Designing a minibinder against a DoxX-like protein

A tyrosine is the only aromatic residue in this binding site, a largely helical surface of aliphatic side chains, asparagines, threonines and a few charges. The target is a DoxX-like family protein from Macrococcus canis, or possibly one domain of it, and the binder has 84 residues and two helices. All structures and binding outcomes here are computed rather than measured.

Target sequence: MIIQTECGPLFKDDVSNDELKAIKIVKTIEGDVIMLNYLNNLYIAKQMFEAGKGKLQEDENLVQMFEEFGYSKEFMKLIGGVETTGAALLALSLFNKKFNQAGALLVGGVMVGAIYSHLKAGQGYEATKNARNILALNTTSFLASLKDDK

Starting binder: PPPPPPLRRFREFLIRFFRRQVRDYREEKRIIRRMFPGASPEQRRFAERIIEYIDDRELIAQFNVALLLLLLEEDEREERRRQQ

Predicted starting complex, target first:
Amino acid sequence: MIIQTECGPLFKDDVSNDELKAIKIVKTIEGDVIMLNYLNNLYIAKQMFEAGKGKLQEDENLVQMFEEFGYSKEFMKLIGGVETTGAALLALSLFNKKFNQAGALLVGGVMVGAIYSHLKAGQGYEATKNARNILALNTTSFLASLKDDK
Amino acid sequence: PPPPPPLRRFREFLIRFFRRQVRDYREEKRIIRRMFPGASPEQRRFAERIIEYIDDRELIAQFNVALLLLLLEEDEREERRRQQ
């Protein structure tokens, strides 16, 4: 038995019809990797801004959630500031790739922290679903930000 | 020995992750549509909003697959150039 873990060339057999449609739409926009990644960054930024705003405004559900984690309201507001800063950096990422990288590191750190906090509080794996999703989108962004150097 | 391509393995993992996510979102929408054939107009409007929310998340997942596939294609072109 020969097991091949390497991804071969991009053939139609390896790509679904819906994926071909998405690739065609992306190429029809005539964007390069930088511009396409920026659209992904704006989506992440929107999610992080909304999360950070709720924490900075001391939303009652978020305060209660952080109390369940054993965290102070002040720490919650610090995390909200980090989320908002990460969102701003991703939104400004067209000006400088280092903004993309810095924003992705902040968002990634918060999402890893969120996953850890949910599991430590005994809330189960399903409670981490949103953080895991944002972390995956954010990892795509970070990987794309590395392409144009050197 | 040739260096391992850890960024390639992450991209392949993420492609599988988002492909699975797209399938799961489609199944969720299918379930919702099957559960409401006799729904009231108000219940149907609520279900349509949920489906629109899922549609948005499905779209960004497909976009990530497309972006990751393009990154892999670029890596393969660069690799061929270095070997020529």

Every mutation is in the binder. Each candidate is made from the current lead, initially the starting binder, and compared with it.

1. Is a candidate with Y25F and L71A predicted to bind better, worse or the same? Worse, so the starting binder stays. In helix 2, L71 rests against the target's V33 and A144, whereas alanine only grazes its K147. In helix 1, F25 loses the tyrosine's faint contact with the target's N133. Both mutations remove atoms from the interface, and either could contribute.

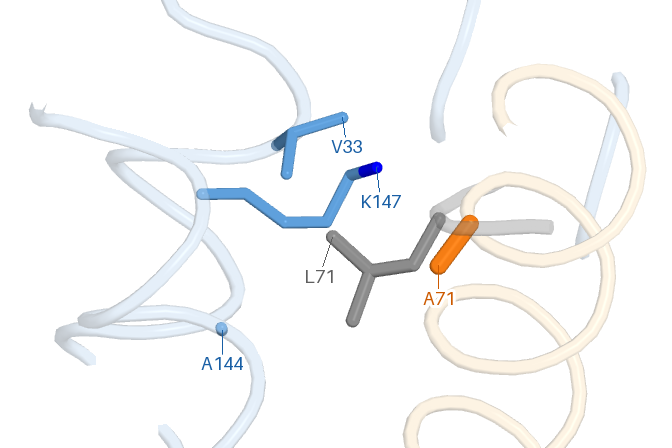
L71A beside the target's V33, A144 and K147, with the old side chain gray, the new one orange and target residues blue. In every panel, a dashed line is a polar contact in that particular model; the discussion ignores those that don't recur across predictions.

2. Do L7R, F63Q and L69E improve predicted binding? No, they are a large regression, with no reliable placement on the target. In the lead, F63 lies against the target's V26, L36 and L39, L69 meets its V15 and I23, and L7 brushes its L143 and L146. Putting polar or charged groups against all three greasy patches probably costs too much hydrophobic contact.

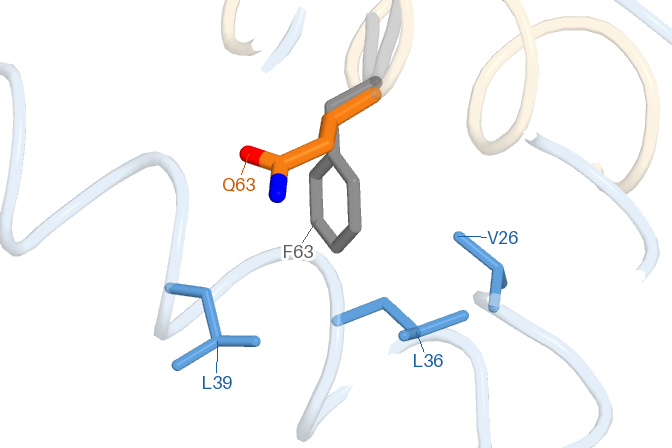
F63Q, laid onto the earlier design's pose, with the target's V26, L36 and L39.

3. True or false: I54N, I60M and E73A raise predicted affinity. True, and this candidate becomes the current lead. In helix 2, M60 keeps isoleucine's contacts with the target's Y43 and L137 and also reaches its N40, plausibly because methionine is longer and more flexible. Neither N54 nor A73 holds a steady contact. The binder's Y25 and Y53 also gain hydrogen bonds to the target's N133 and N130, respectively, so the benefit cannot be assigned to M60 alone.

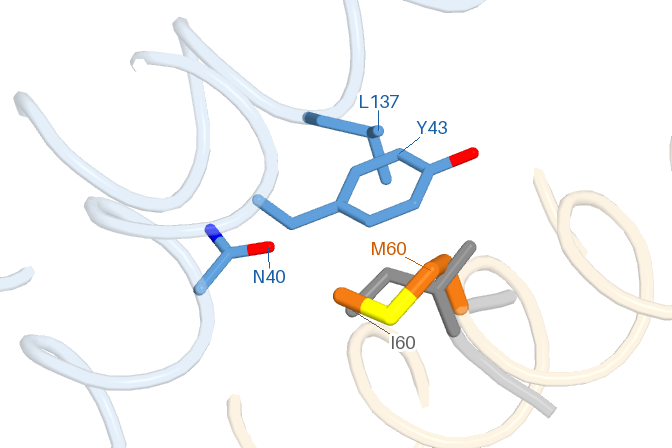
I60M with the target's N40, Y43 and L137.

4. Should we expect F18Y, Q62L and L67F to boost binding? No, expect a steep decline, although all three gain contacts. Y18 in helix 1 adds hydrogen bonds to the target's T140 and to the backbone of its A136 and L137. L62 settles against the target's D18, and F67 extends beyond the target's L36 and T140 to V33, N37 and A144. However, the binder's N64 loses its hydrogen bond to T140, and both M60 and N64 leave the target's L137. The larger side chains may be crowding their neighbors out of position.

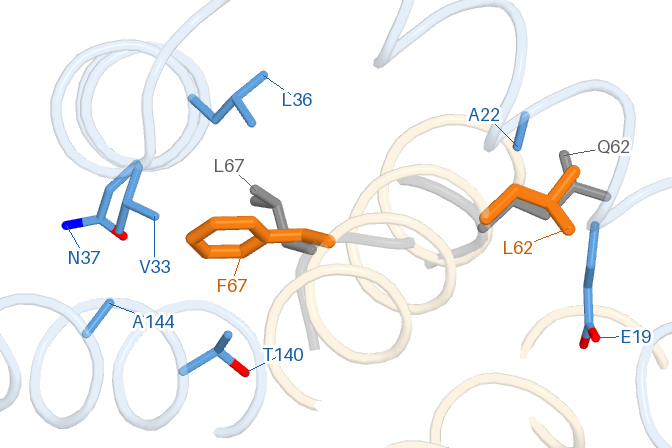
L67F and Q62L with target residues including E19, A22, L36, N37 and T140.

5. Is predicted binding worse or better with F18H and L67I? Better, and both are carried forward. H18 keeps phenylalanine's contacts with the target's A136 and L137 and adds a hydrogen bond to its T140. I67 retains the target's L36 and T140 while adding V33 and N37. Tyrosine at binder position 18 also bonds to T140, so that bond is no guarantee. The difference from candidate 4 may be that these compact side chains fit without disturbing the binder's N64.

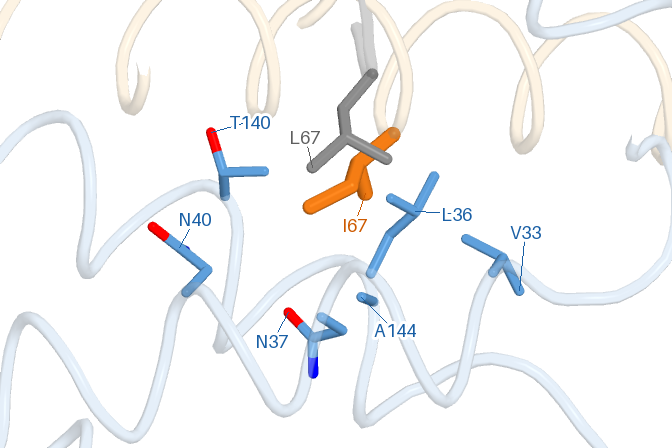
L67I with target residues including V33, L36, N37 and T140.

6. How does a candidate with N64R and L70M compare with the current lead in predicted binding? It is far worse, and no dependable complex emerges. The lead's N64, in helix 2, hydrogen-bonds to the target's N40 and T140 and nestles against its L137. A long, charged arginine probably cannot fit where that short amide does. L70 lies against the target's V26 and V33, and its replacement may also contribute.

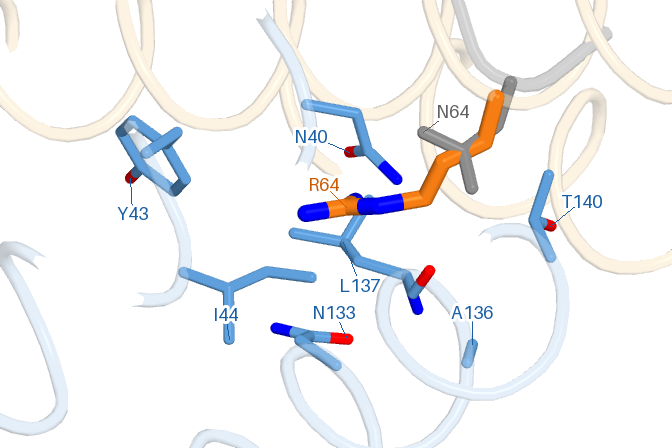
N64R, laid onto the earlier design's pose, with target residues including N40, L137 and T140.

7. Are D24E and E27A an improvement? No, predicted binding is about the same, and the lead is kept. Neither helix 1 position holds a steady contact before or after, which probably explains the indifference. The binder's R57 loses its packing against the target's Y43 at no evident cost.

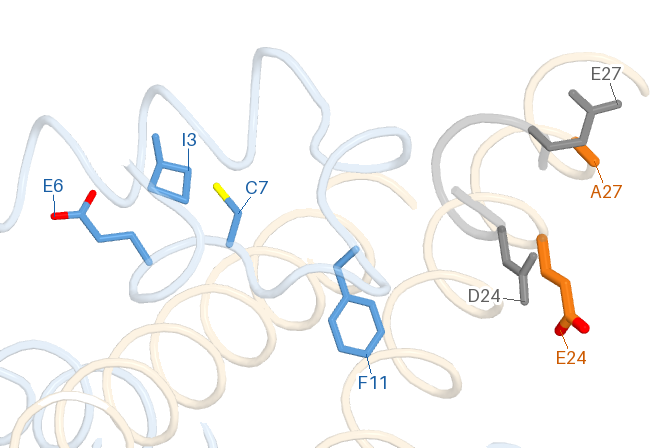
E27A and D24E with the target's I3, E6, C7 and F11.

8. True or false: L71A with D75L increases predicted affinity. False; it stays roughly level. A71 gives up leucine's contacts with the target's A144 and K147, and L75 cannot keep aspartate's salt bridge to K147. This end of the interface seems forgiving. L71A also appears in candidate 1, so the decline there may reflect Y25F or the different background.

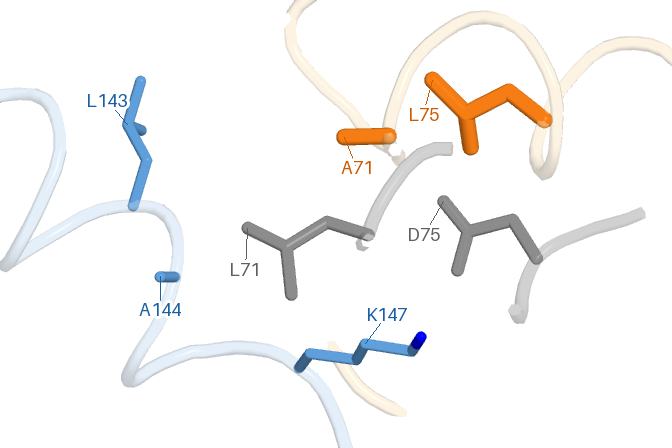
L71A and D75L with the target's L143, A144 and K147.

9. Is a boost likely from Y25W, E27R and L70Y? No, expect little change in binding, although the binder shifts on the target. W25 trades a hydrogen bond to the target's N133 for contact with its K129. Y70 keeps the target's V33 but loses V26, and R27 stays disengaged. The shift may be how the binder accommodates the larger rings.

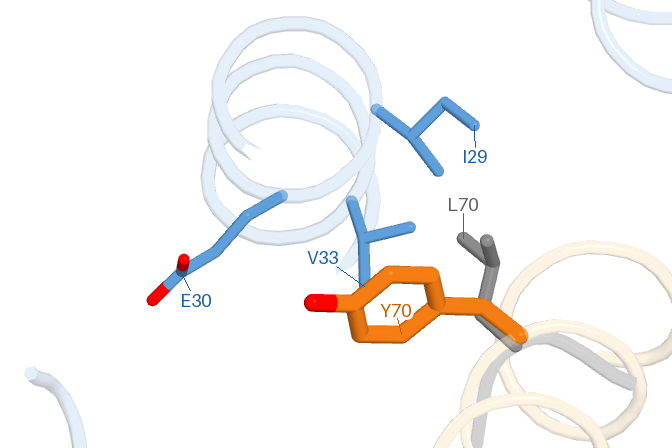
L70Y, with the old binder laid onto the new pose, beside the target's I29, E30 and V33.

10. Do E27K and M60F make predicted binding worse or better? Neither; it is essentially unchanged. F60 keeps the target's N40 and Y43 and exchanges its L137 for L39, while the binder's R57 loses hold of Y43. K27 makes no lasting contact. Position 60 appears to accept more than one large hydrophobic side chain, and M60 stays in the lead.

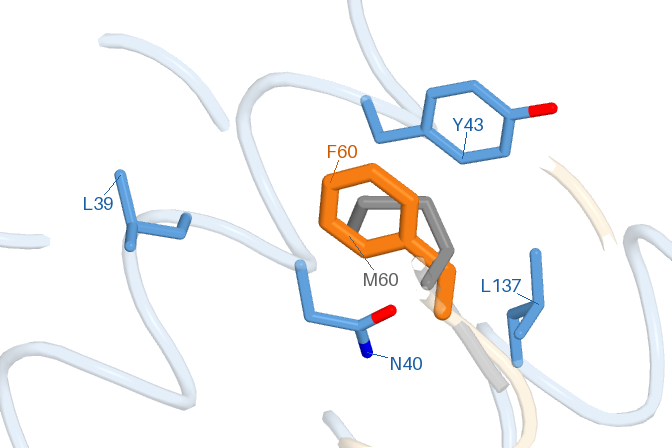
M60F with the target's L39, N40, Y43 and L137.

11. With R20Y and A61H, is predicted binding better, worse or the same? Better, making this the current lead. In helix 2, A61 only skims the target's L137, whereas histidine sits against both L137 and N133 and hydrogen-bonds to the latter. The binder's Q21 and Y25 also close in on N133, and its D24 forms a salt bridge with the target's K129. Position 20 has no steady contact either way, so a polar ring filling the gap at 61 is the likelier cause, though it is not tested alone.

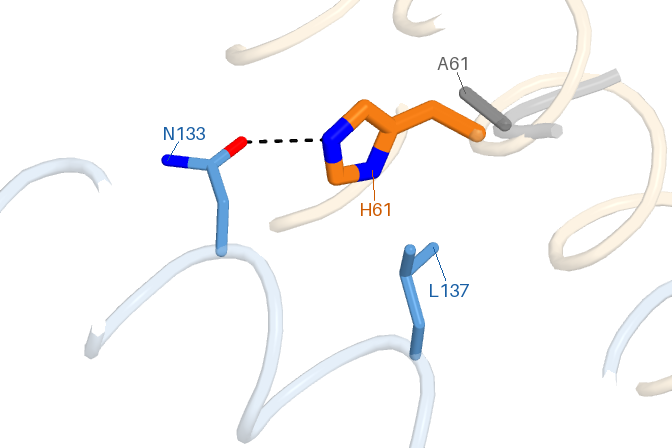
A61H with the target's N133 and L137.

12. Does the combination of Y25H, D56S and M60E improve predicted binding? No, it is a major regression. The shorter H25 loses the target's N133, and the binder's H61 loses its hydrogen bond there too. S56, like aspartate, merely brushes the target's Y43. E60 touches the same target residues as methionine, N40, Y43 and L137, but partly burying a charge among them is probably costly.

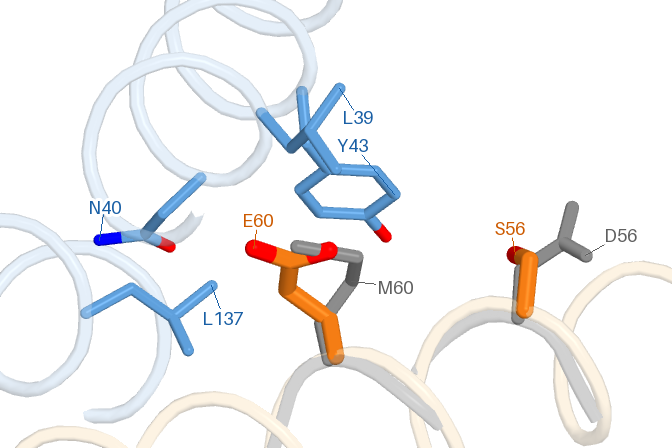
M60E and D56S with the target's L39, N40, Y43 and L137.

13. True or false: M60T, I67M and L68H strengthen predicted binding. False; it drops sharply, and the binder finds no convincing position. In the lead, M60 covers the target's N40, Y43 and L137, I67 meets its L36, N37 and T140, and L68 also leans on T140. Shortening the first, reshaping the second and making the third polar may together disrupt the center of the interface.

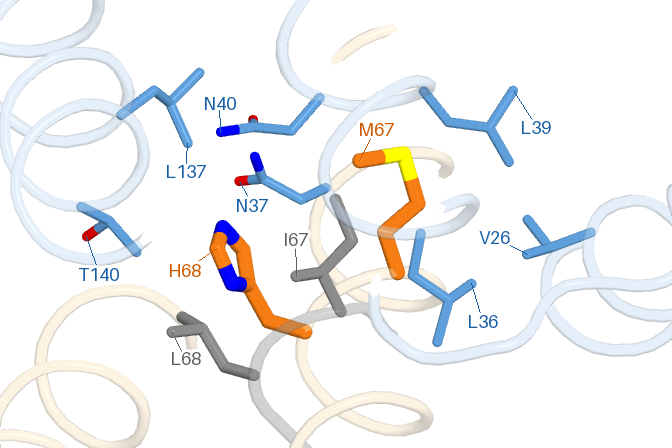
I67M and L68H with target residues including L36, N37 and T140.

14. Should we expect tighter binding from E76L and R80E? No, expect about the same. Both lie toward the end of helix 2 and have no steady target contact before or after, so their charges probably matter little here.

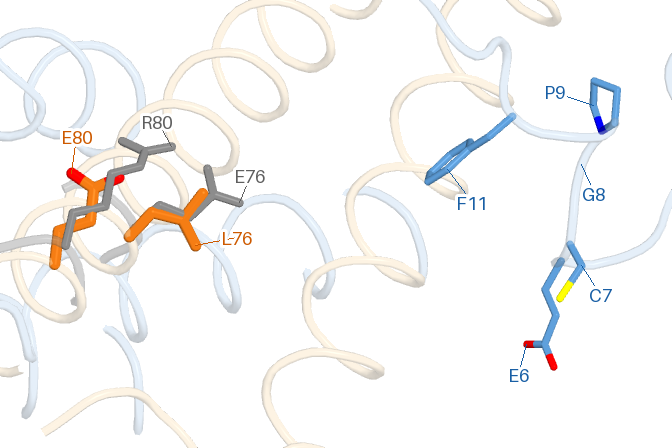
E76L and R80E with the target's E6, C7, G8, P9 and F11.

15. Is binding predicted to be worse or better with H18L and I67Q? Much worse. L18 keeps the target's A136 but loses its L137 and the hydrogen bond to T140. Q67 keeps the target's N37 but loses L36 and T140. The binder's H61 also stops bonding to the target's N133. The pair undoes contacts made by both mutations of candidate 5, which suggests that the chemistry around T140 matters.

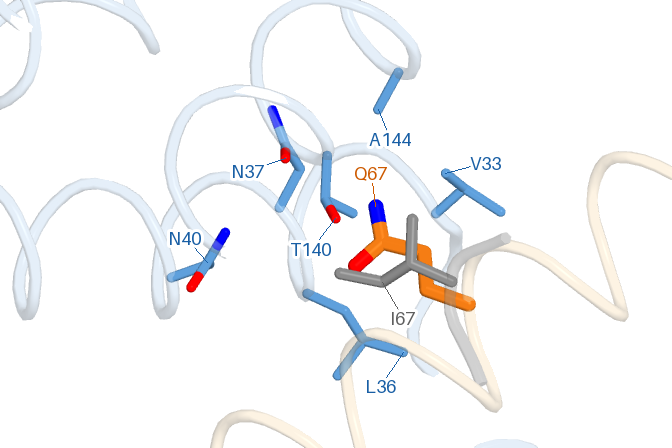
I67Q with target residues including L36, N37 and T140.

16. Where do R11K and L14I leave predicted binding relative to the current lead? Worse. In helix 1, L14 spans the target's A136, T139 and T140, while isoleucine reaches only T139. K11 grazes the target's L143 just as arginine does. Branching closer to the backbone may spoil the fit at position 14, and the binder's I67 also loses the target's N37.

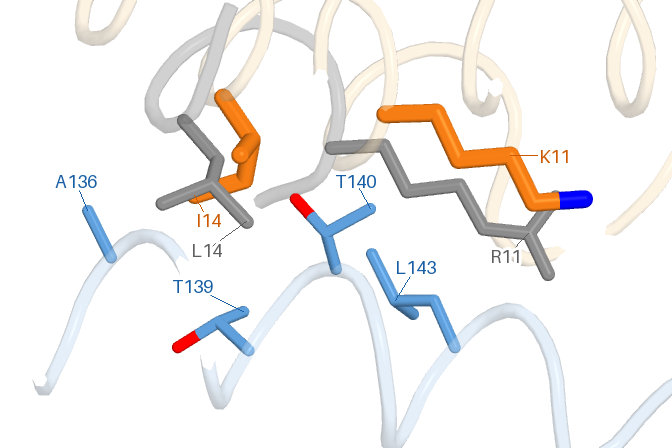
L14I and R11K with the target's A136, T139, T140 and L143.

17. Do R26M, E74L and R80F represent an improvement? No, predicted binding is neither clearly better nor worse. L74 gains contacts with the target's I29, E30 and K147, while M26 and F80 make none that last. Meanwhile, the binder's Y25 loses packing against the target's N133 and its H61 loses the hydrogen bond there, so gains and losses may cancel.

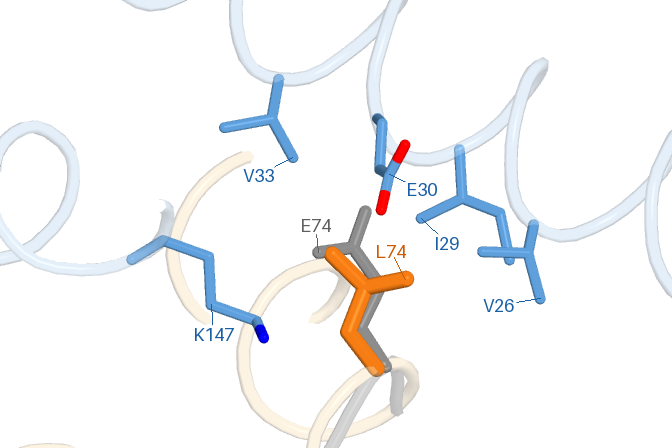
E74L, with the old binder laid onto the new pose, beside target residues including I29, E30 and K147.

The best design is candidate 11, which carries F18H, R20Y, I54N, I60M, A61H, L67I and E73A. It is predicted to bind far better than the start, with a confidently modelled interface.

Final binder: PPPPPPLRRFREFLIRFHRYQVRDYREEKRIIRRMFPGASPEQRRFAERIIEYNDDRELMHQFNVAILLLLLAEDEREERRRQQ

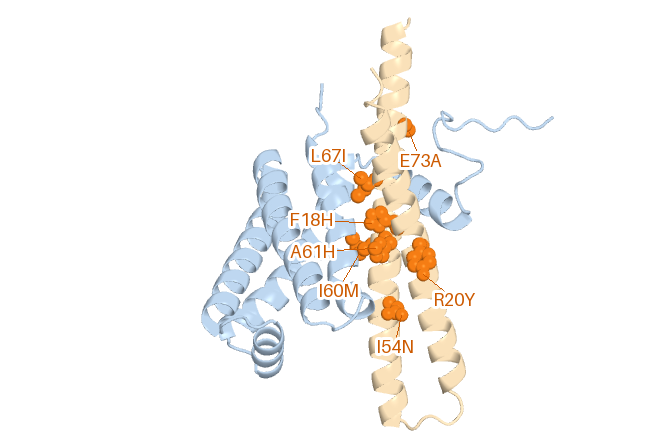
The final complex, with the target pale blue, the binder pale orange and side chains that differ from the start as orange spheres.

The predictions favor a close fit around the target's T140 and L137. On the binder, that means leucine at 14, a small hydrogen-bonding ring such as histidine at 18, a short amide at 64 and compact hydrophobic residues at 67 and 68. They also favor a large hydrophobic residue at 60 against the target's Y43, phenylalanine at 63 against its L36, and polar partners for its N133 at 21, 25 and 61. Binder positions 27, 76 and 80, and the contacts with the target's K147, appear tolerant.

Most mutations come in groups, so the warnings are inferences. The predictions argue against larger side chains at 18, 64 and 67, polar replacements at 60, 63, 67 and 68, and extra contacts that displace existing ones near the target's T140.